Mutating a minibinder against a DUF721 domain-containing protein

The target is a DUF721 domain-containing protein. Its site combines a largely nonpolar helical surface, bearing several charged side chains, with a short loop.

Target sequence: MTSALDGVLARVEPKTPLARLQRVWPGVVGPVLTPHATPTAMSGDGVVTVTCDAAVWAQEMDLLAYELIDRLNAELGPGTVRELRCRATDSAAWARQRRPRRKTERK

The starting binder has 64 residues: SREQRREALRELRKFVLKNTGSIEIVMLSLLKFKEELKKKPESVSPEEIASLAERAYVEAARAQ

In silico complex, binder last:
Amino acid sequence: MTSALDGVLARVEPKTPLARLQRVWPGVVGPVLTPHATPTAMSGDGVVTVTCDAAVWAQEMDLLAYELIDRLNAELGPGTVRELRCRATDSAAWARQRRPRRKTERK
Amino acid sequence: SREQRREALRELRKFVLKNTGSIEIVMLSLLKFKEELKKKPESVSPEEIASLAERAYVEAARAQ
Repeated sequence: MTSALDGVLARVEPKTPLARLQRVWPGVVGPVLTPHATPTAMSGDGVVTVTCDAAVWAQEMDLLAYELIDRLNAELGPGTVRELRCRATDSAAWARQRRPRRKTERK
Repeated sequence: SREQRREALRELRKFVLKNTGSIEIVMLSLLKFKEELKKKPESVSPEEIASLAERAYVEAARAQ
């Protein structure tokens, strides 16, 4: 969820599939994990890229993929998420990714 | 053994998910368990492995 508009609009309905996913994500994974693992891309056919700040998070989240998909689709509707692709990035890239001006995400 | 460690990870994941329904507690438990296992020799007993798994879960659940 991006709050570039000062949080007032953070309460409005998300307009994209990725934004909808990002809205429900903290409730699915919990507040401690959310800053360490975040969905950063979603394809039109339901493939979600989850970017993690360490390889161990990515590895374990990958092993929980069925449970995560089930919980996400319970919030988003059946068949919305079809696959999770979990990857890790280094700490500096992770910090920059939290800033709103990110330009490197793939469509 | 390595096989015993992998089986213990699978069992811990399944146990914690079934008992808590929390992805967060599962992930925290597994991270703690893996960290503690790295400190142990390959010869670590199945009983000690099970004890480490239980402690990892209890600590992760209490941190919530």

The binder meets the site mainly through its second helix. All structures and effects on binding here are a model's predictions, not measurements. Each variant carries mutations in the binder and is compared with the baseline, the best design up to that point.

1. Q: Binder Lys34, in helix 2, forms a salt bridge with target Glu60. Characterise the predicted effect of K34N on binding. A: Unfavourable: modelled binding suffers, and no reliable pose emerges. Asparagine is shorter and uncharged, so the missing salt bridge is the likely cause.

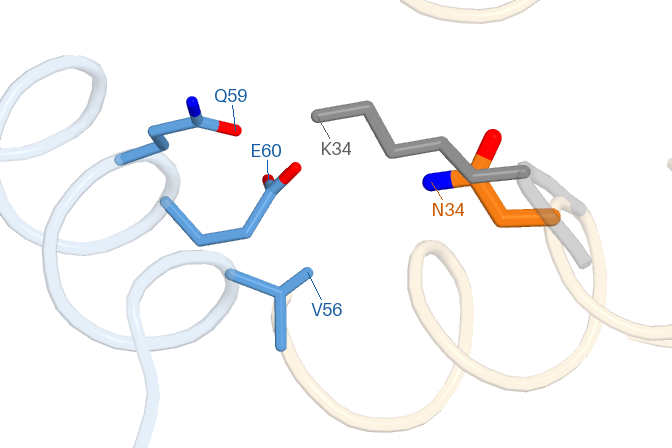
K34N near target Val56, Gln59 and Glu60, with the old side chain gray, the new one orange and target residues blue. Dashes in these pictures mark polar contacts in a single prediction; the discussion ignores those that don't recur across predictions.

2. Q: Binder Glu24 lies against the target's Gly30, Val32 and Leu33, hydrogen bonding to the backbone of the last two. Binder Leu31 touches target Val56 and Trp57. Would E24S with L31E tend to improve or spoil binding? A: The pair is predicted to spoil it badly, leaving the binder's placement uncertain. Serine may not reach the loop, and glutamate brings charge to a nonpolar patch, but their effects cannot be separated.

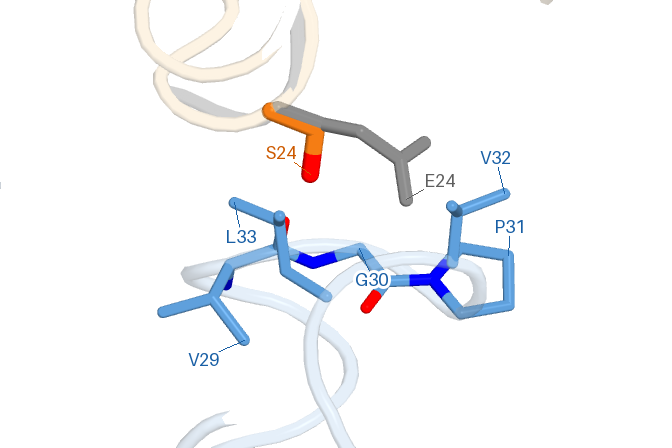
E24S beside the target's Val29 to Leu33, with the designs superimposed.

3. Q: Binder Leu30 rests on target Glu60, while binder Phe33 has no consistent target contact. Does the variant with L30A and F33L bind less well than the baseline? A: No, it is predicted to bind better and becomes the baseline. Ala30 only grazes Glu60, and the binder's new Leu33 makes no lasting contact. Binder Leu28 gains target Trp57, while binder Arg13 loses target Leu64. Less bulk may help the helix settle, though neither mutation can be credited alone.

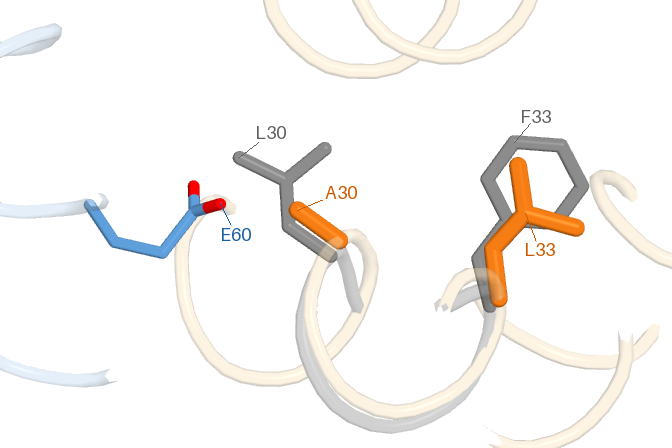
L30A and F33L with target Glu60, with the designs superimposed.

4. Q: Binder Met27 sits amid target Leu33, Trp57, Glu60, Met61 and Leu64. Would M27F likely compromise the binder's hold? A: Yes, the modelled hold loosens. Phe27 touches the same residues, but binder Leu28 loses target Trp57. A rigid ring may be too bulky here.

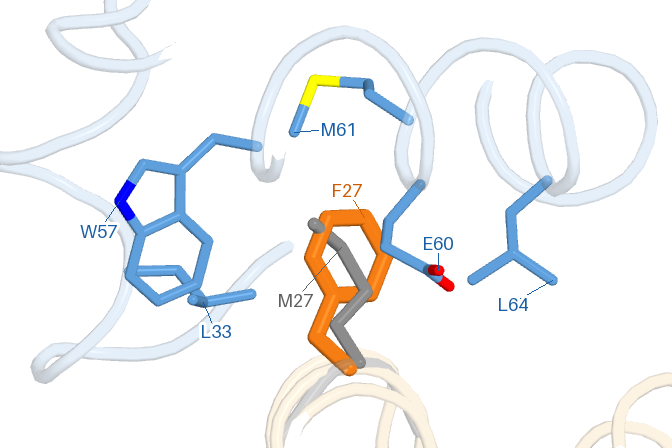
M27F among target Leu33, Trp57, Glu60, Met61 and Leu64.

5. Q: Binder Ala30 just brushes target Glu60. Does binding survive A30K intact? A: No, predicted binding weakens sharply, and the model finds no dependable pose. Despite the acidic neighbour, there is probably too little room for lysine.

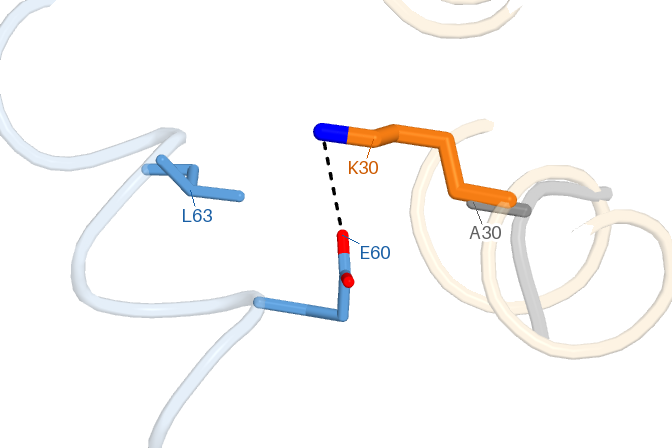
A30K near target Glu60 and Leu63.

6. Q: Binder Glu24 hydrogen bonds to the backbone of target Val32 and Leu33. Characterise the effect of E24N. A: Strongly unfavourable: the prediction no longer places the binder with confidence. Asparagine can hydrogen bond, but probably lacks the reach and negative charge that suit glutamate to backbone NH groups.

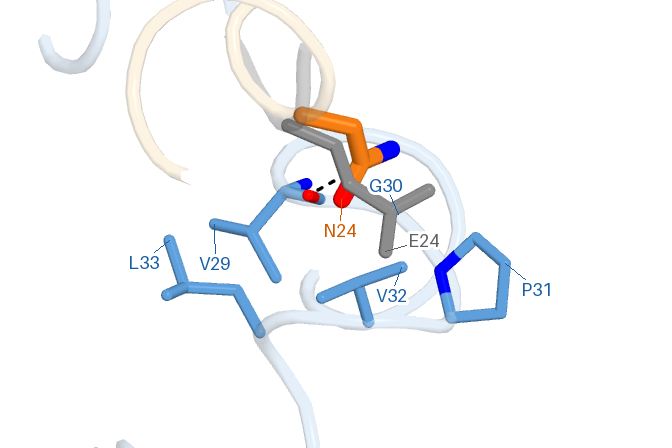
E24N beside the target's Val29 to Leu33.

7. Q: Binder Glu24 holds the target loop, and binder Lys34 pairs with target Glu60. Would E24F with K34R tend to improve or spoil binding? A: In the model, they tend to spoil it. Arg34 keeps the salt bridge and adds a hydrogen bond to target Gln59. Phe24 touches only target Val32, and binder Leu28 loses target Trp57. The lost backbone hydrogen bonds are a plausible cause, although arginine may contribute.

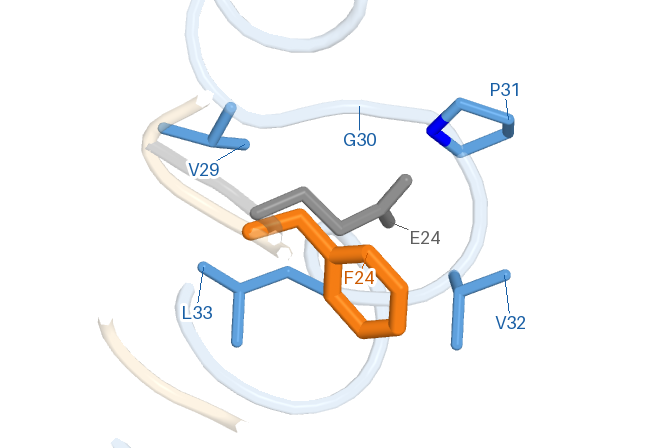
E24F beside the target's Val29 to Leu33.

8. Q: Binder Met27 contacts target Leu33, Trp57, Glu60, Met61 and Leu64. Does the M27V variant bind less well than the baseline? A: No, it is predicted to bind far better and becomes the baseline. Val27 keeps Leu33, Trp57 and Glu60 but gives up Met61 and Leu64, and binder Leu28 loses Trp57. The contact losses do not explain the gain; a compact nonpolar side chain may simply fit with less strain.

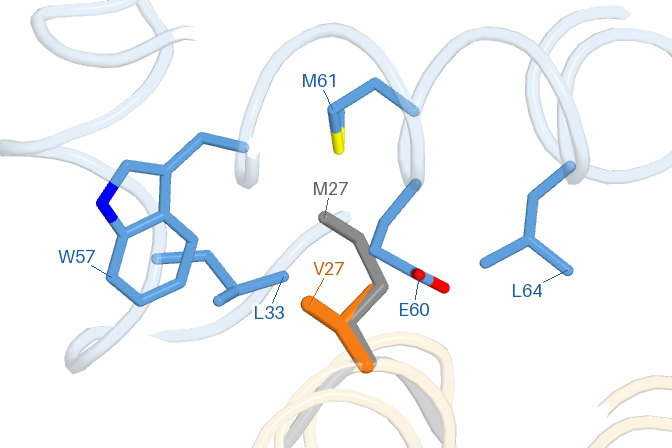
M27V among target Leu33, Trp57, Glu60, Met61 and Leu64.

9. Q: Binder Val27 touches target Leu33, Trp57 and Glu60, while binder Tyr57, in helix 3, has no regular target contact. Would V27F with Y57F likely compromise the hold? A: Yes, severely, according to the prediction. Phe27 additionally reaches target Met61 and Leu64, but binder Ile23 loses Leu64, and binder Phe57 forms no persistent contact. Crowding at 27 would agree with variant 4, though Y57F is not tested alone.

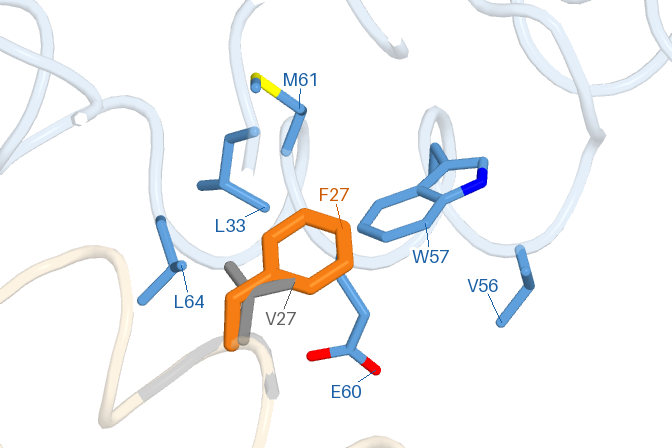
V27F among target Leu33, Val56, Trp57, Glu60, Met61 and Leu64.

10. Q: Binder Ile23, early in helix 2, nestles against target Leu64, Glu67, Leu68 and Arg71. Does binding survive I23Y intact? A: No, computed binding weakens greatly. Tyr23 trades Glu67 for target Val29, Leu33 and Met61, hydrogen bonding to the Met61 backbone. Binder Leu28 regains target Trp57, but binder Val27 loses target Glu60. The ring may wedge in and shift the helix.

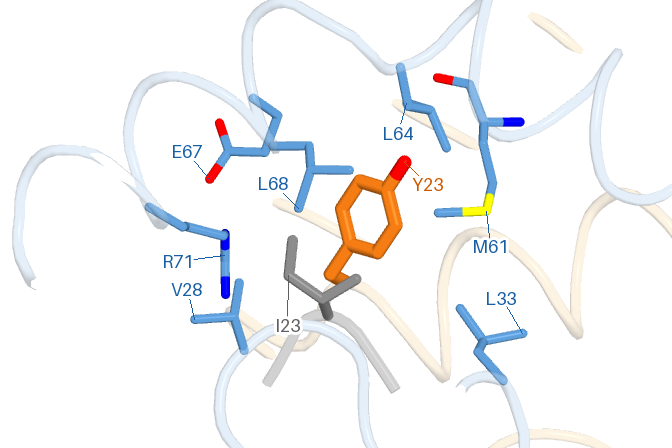
I23Y among target Val28, Leu33, Met61, Leu64, Glu67, Leu68 and Arg71.

11. Q: Binder Leu31 now lies against target Val56, Trp57 and Glu60. Characterise the effect of L31A. A: Favourable: predicted binding improves, and this variant becomes the baseline. Ala31 touches only Trp57, but its neighbours gain: binder Leu28 meets Trp57, binder Ala30 rests on Glu60, and binder Lys34 hydrogen bonds to target Gln59. Trimming the side chain seems to let the helix sit closer.

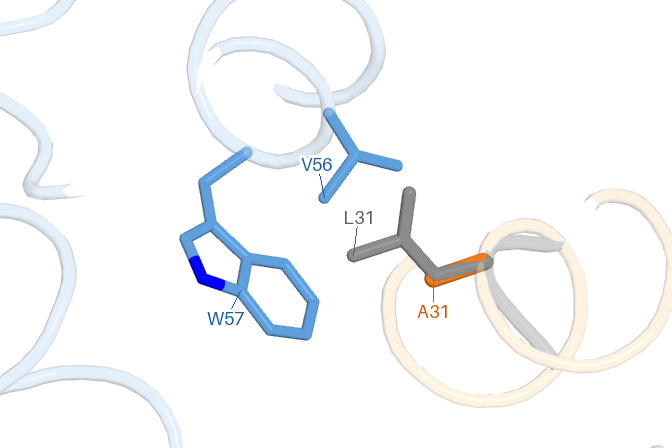
L31A beside target Val56 and Trp57, with the designs superimposed.

12. Q: Binder Ala30 rests on target Glu60. Would A30Y tend to improve or spoil binding? A: It is expected to spoil it badly. Tyr30 adds target Leu63, and binder Arg13 gains target Leu64 but loses its salt bridge with Glu60. Binder Leu28 leaves target Val32, and binder Ala31 leaves target Trp57. The ring probably props the surfaces apart.

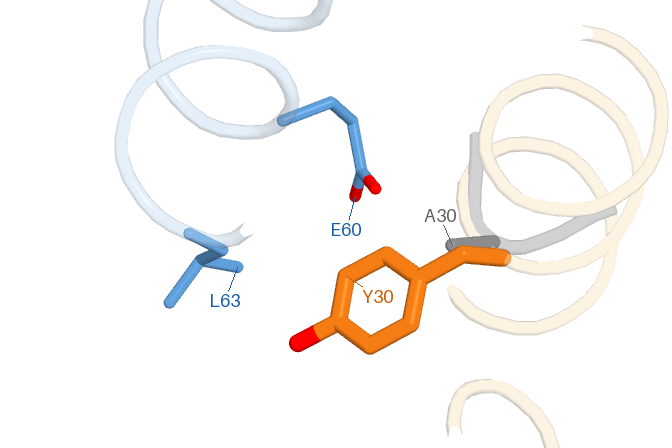
A30Y near target Glu60 and Leu63.

13. Q: Binder Glu24 still contacts target Gly30, Val32 and Leu33. Does the E24L variant bind less well than the baseline? A: Yes, far less well in the prediction, with no trustworthy pose. Leucine might seem to suit these nonpolar residues, but its side chain cannot hydrogen bond to their backbone, which is probably what counts.

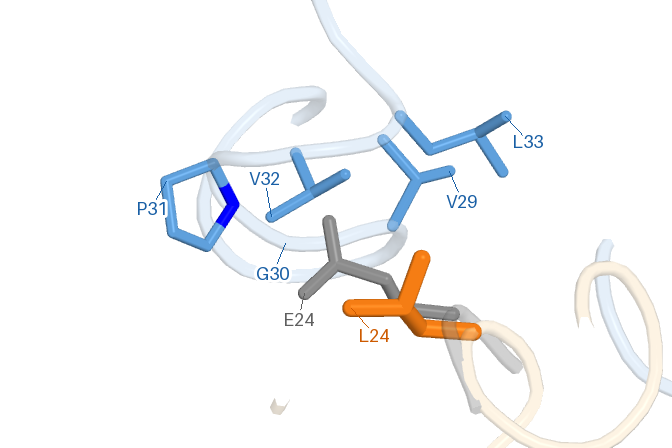
E24L beside the target's Val29 to Leu33.

14. Q: Binder Ala30 touches target Glu60. Would A30V likely compromise the hold? A: Yes, the modelled hold weakens. Val30 still touches Glu60, so the contacts offer no explanation. Even valine may be too large here, and it favours a helix less than alanine does.

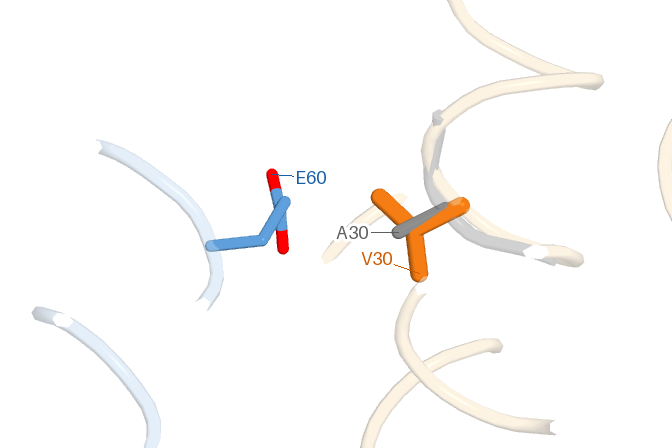
A30V beside target Glu60.

15. Q: Binder Ala31 touches target Trp57, and binder Lys34 bonds to target Gln59 and Glu60. Does binding survive A31M with K34R intact? A: No, it is predicted to weaken. Both new side chains keep those contacts and add target Val56. However, binder Leu28 swaps target Trp57 for target Leu33, and binder Ala30 loses Glu60. Extra bulk may undo the close fit of variant 11, but either mutation could be responsible.

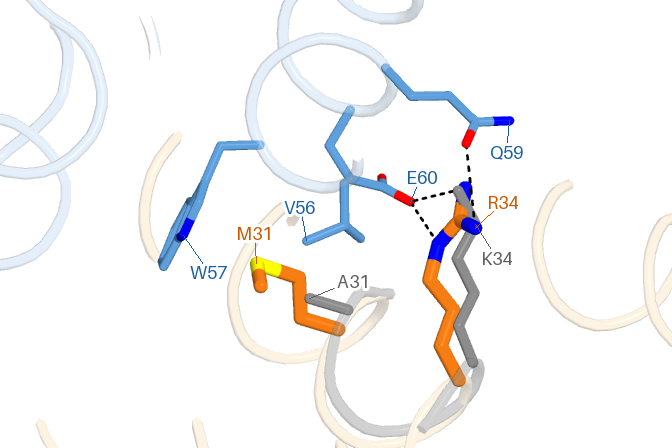
A31M and K34R near target Val56, Trp57, Gln59 and Glu60.

16. Q: Binder Lys34 has a hydrogen bond to target Gln59 and a salt bridge with target Glu60. Characterise the effect of K34M. A: Strongly unfavourable in the model, which cannot settle on a pose. Methionine offers similar length without the charged tip. Together with K34N, this suggests that the positive charge matters.

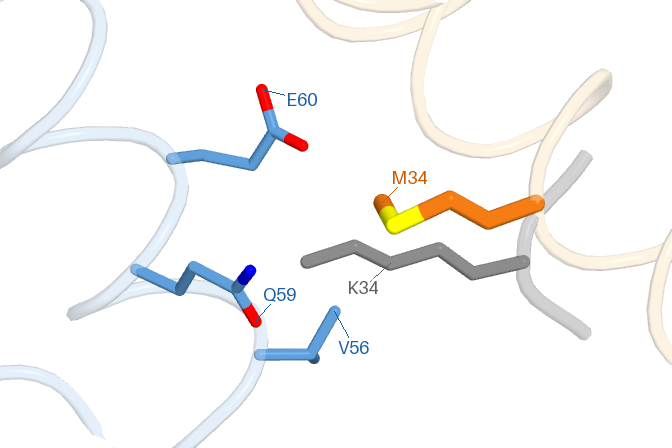
K34M near target Val56, Gln59 and Glu60.

17. Q: Binder Ser22, in the loop before helix 2, grazes target Arg71, and binder Val27 touches target Leu33, Trp57 and Glu60. Would S22D with V27F tend to improve or spoil binding? A: They are predicted to spoil it severely, and the pose becomes unreliable. Any attraction between aspartate and Arg71 fails to offset the loss. Phe27 is again suspect, but the role of S22D is unresolved.

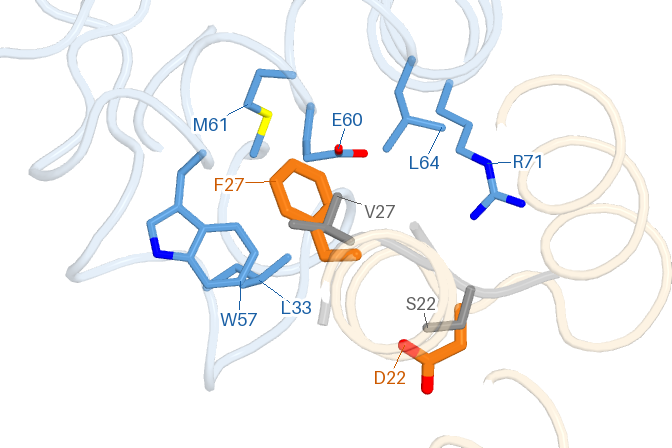
S22D and V27F with target Leu33, Trp57, Glu60, Met61, Leu64 and Arg71.

18. Q: Binder Val26 touches target Leu64, beside Val27 and its contacts with target Leu33, Trp57 and Glu60. Does the variant with V26Q and V27H bind less well than the baseline? A: Yes, predicted binding is far poorer, with no credible pose. Both mutations put larger, polar groups against a mostly nonpolar surface, and either could be the cause.

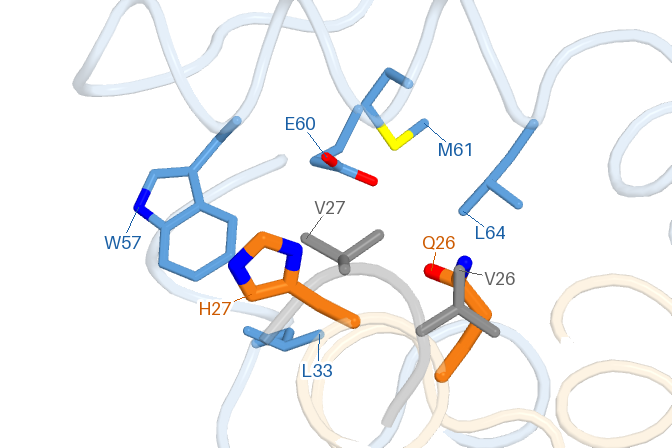
V26Q and V27H near target Leu33, Trp57, Glu60, Met61 and Leu64.

19. Q: Binder Ile23 still contacts target Leu64, Glu67, Leu68 and Arg71. With Ala31 now in place, would I23Y likely compromise the hold? A: Yes, the computed hold is much weaker. This time Tyr23 gives up Leu64, reaches target Val28 and Val29, and hydrogen bonds to the Glu67 backbone. Tyrosine fares poorly in both arrangements, suggesting that the ring itself fits badly.

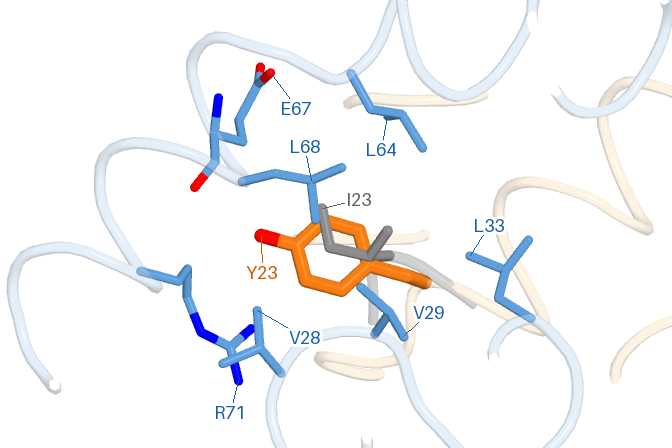
I23Y among target Val28, Val29, Leu33, Leu64, Glu67, Leu68 and Arg71.

The best design overall is variant 11, carrying M27V, L30A, L31A and F33L. It is predicted to bind far better than the starting design, with a confidently modelled interface.

Final sequence: SREQRREALRELRKFVLKNTGSIEIVVLSAAKLKEELKKKPESVSPEEIASLAERAYVEAARAQ

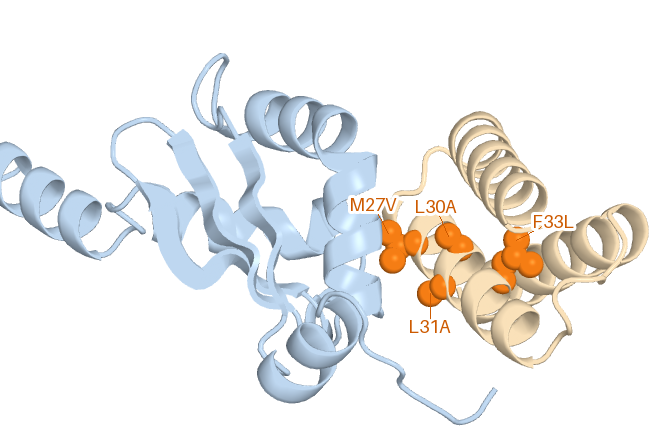
The final complex, with the target pale blue, the binder pale orange and side chains that differ from the start as orange spheres.

For this target, the predictions favour a compact nonpolar helix face between two polar anchors. One anchor is binder Glu24, which hydrogen bonds to the backbone of target Val32 and Leu33. The other is binder Lys34, which engages target Gln59 and Glu60. Arginine keeps those bonds, but appears only in double mutants that fare worse.

Between the anchors, the model prefers valine at binder position 27 and alanine at 30 and 31, facing the target's Trp57 and Glu60 region. It prefers isoleucine to tyrosine at 23, against target Leu64 and Leu68. Binder Val26 and Leu28 add nonpolar contacts, while binder Arg13, Leu17 and Gly21 meet target Glu60, Glu67 and Arg71 respectively, though none of these five is mutated alone.

The predictions argue against removing either anchor's charge, placing aromatic rings at 23, 27 or 30, enlarging Ala30 or Ala31, and probably against polar groups on the nonpolar face. A side chain that touches more of this target often fares worse than a smaller one.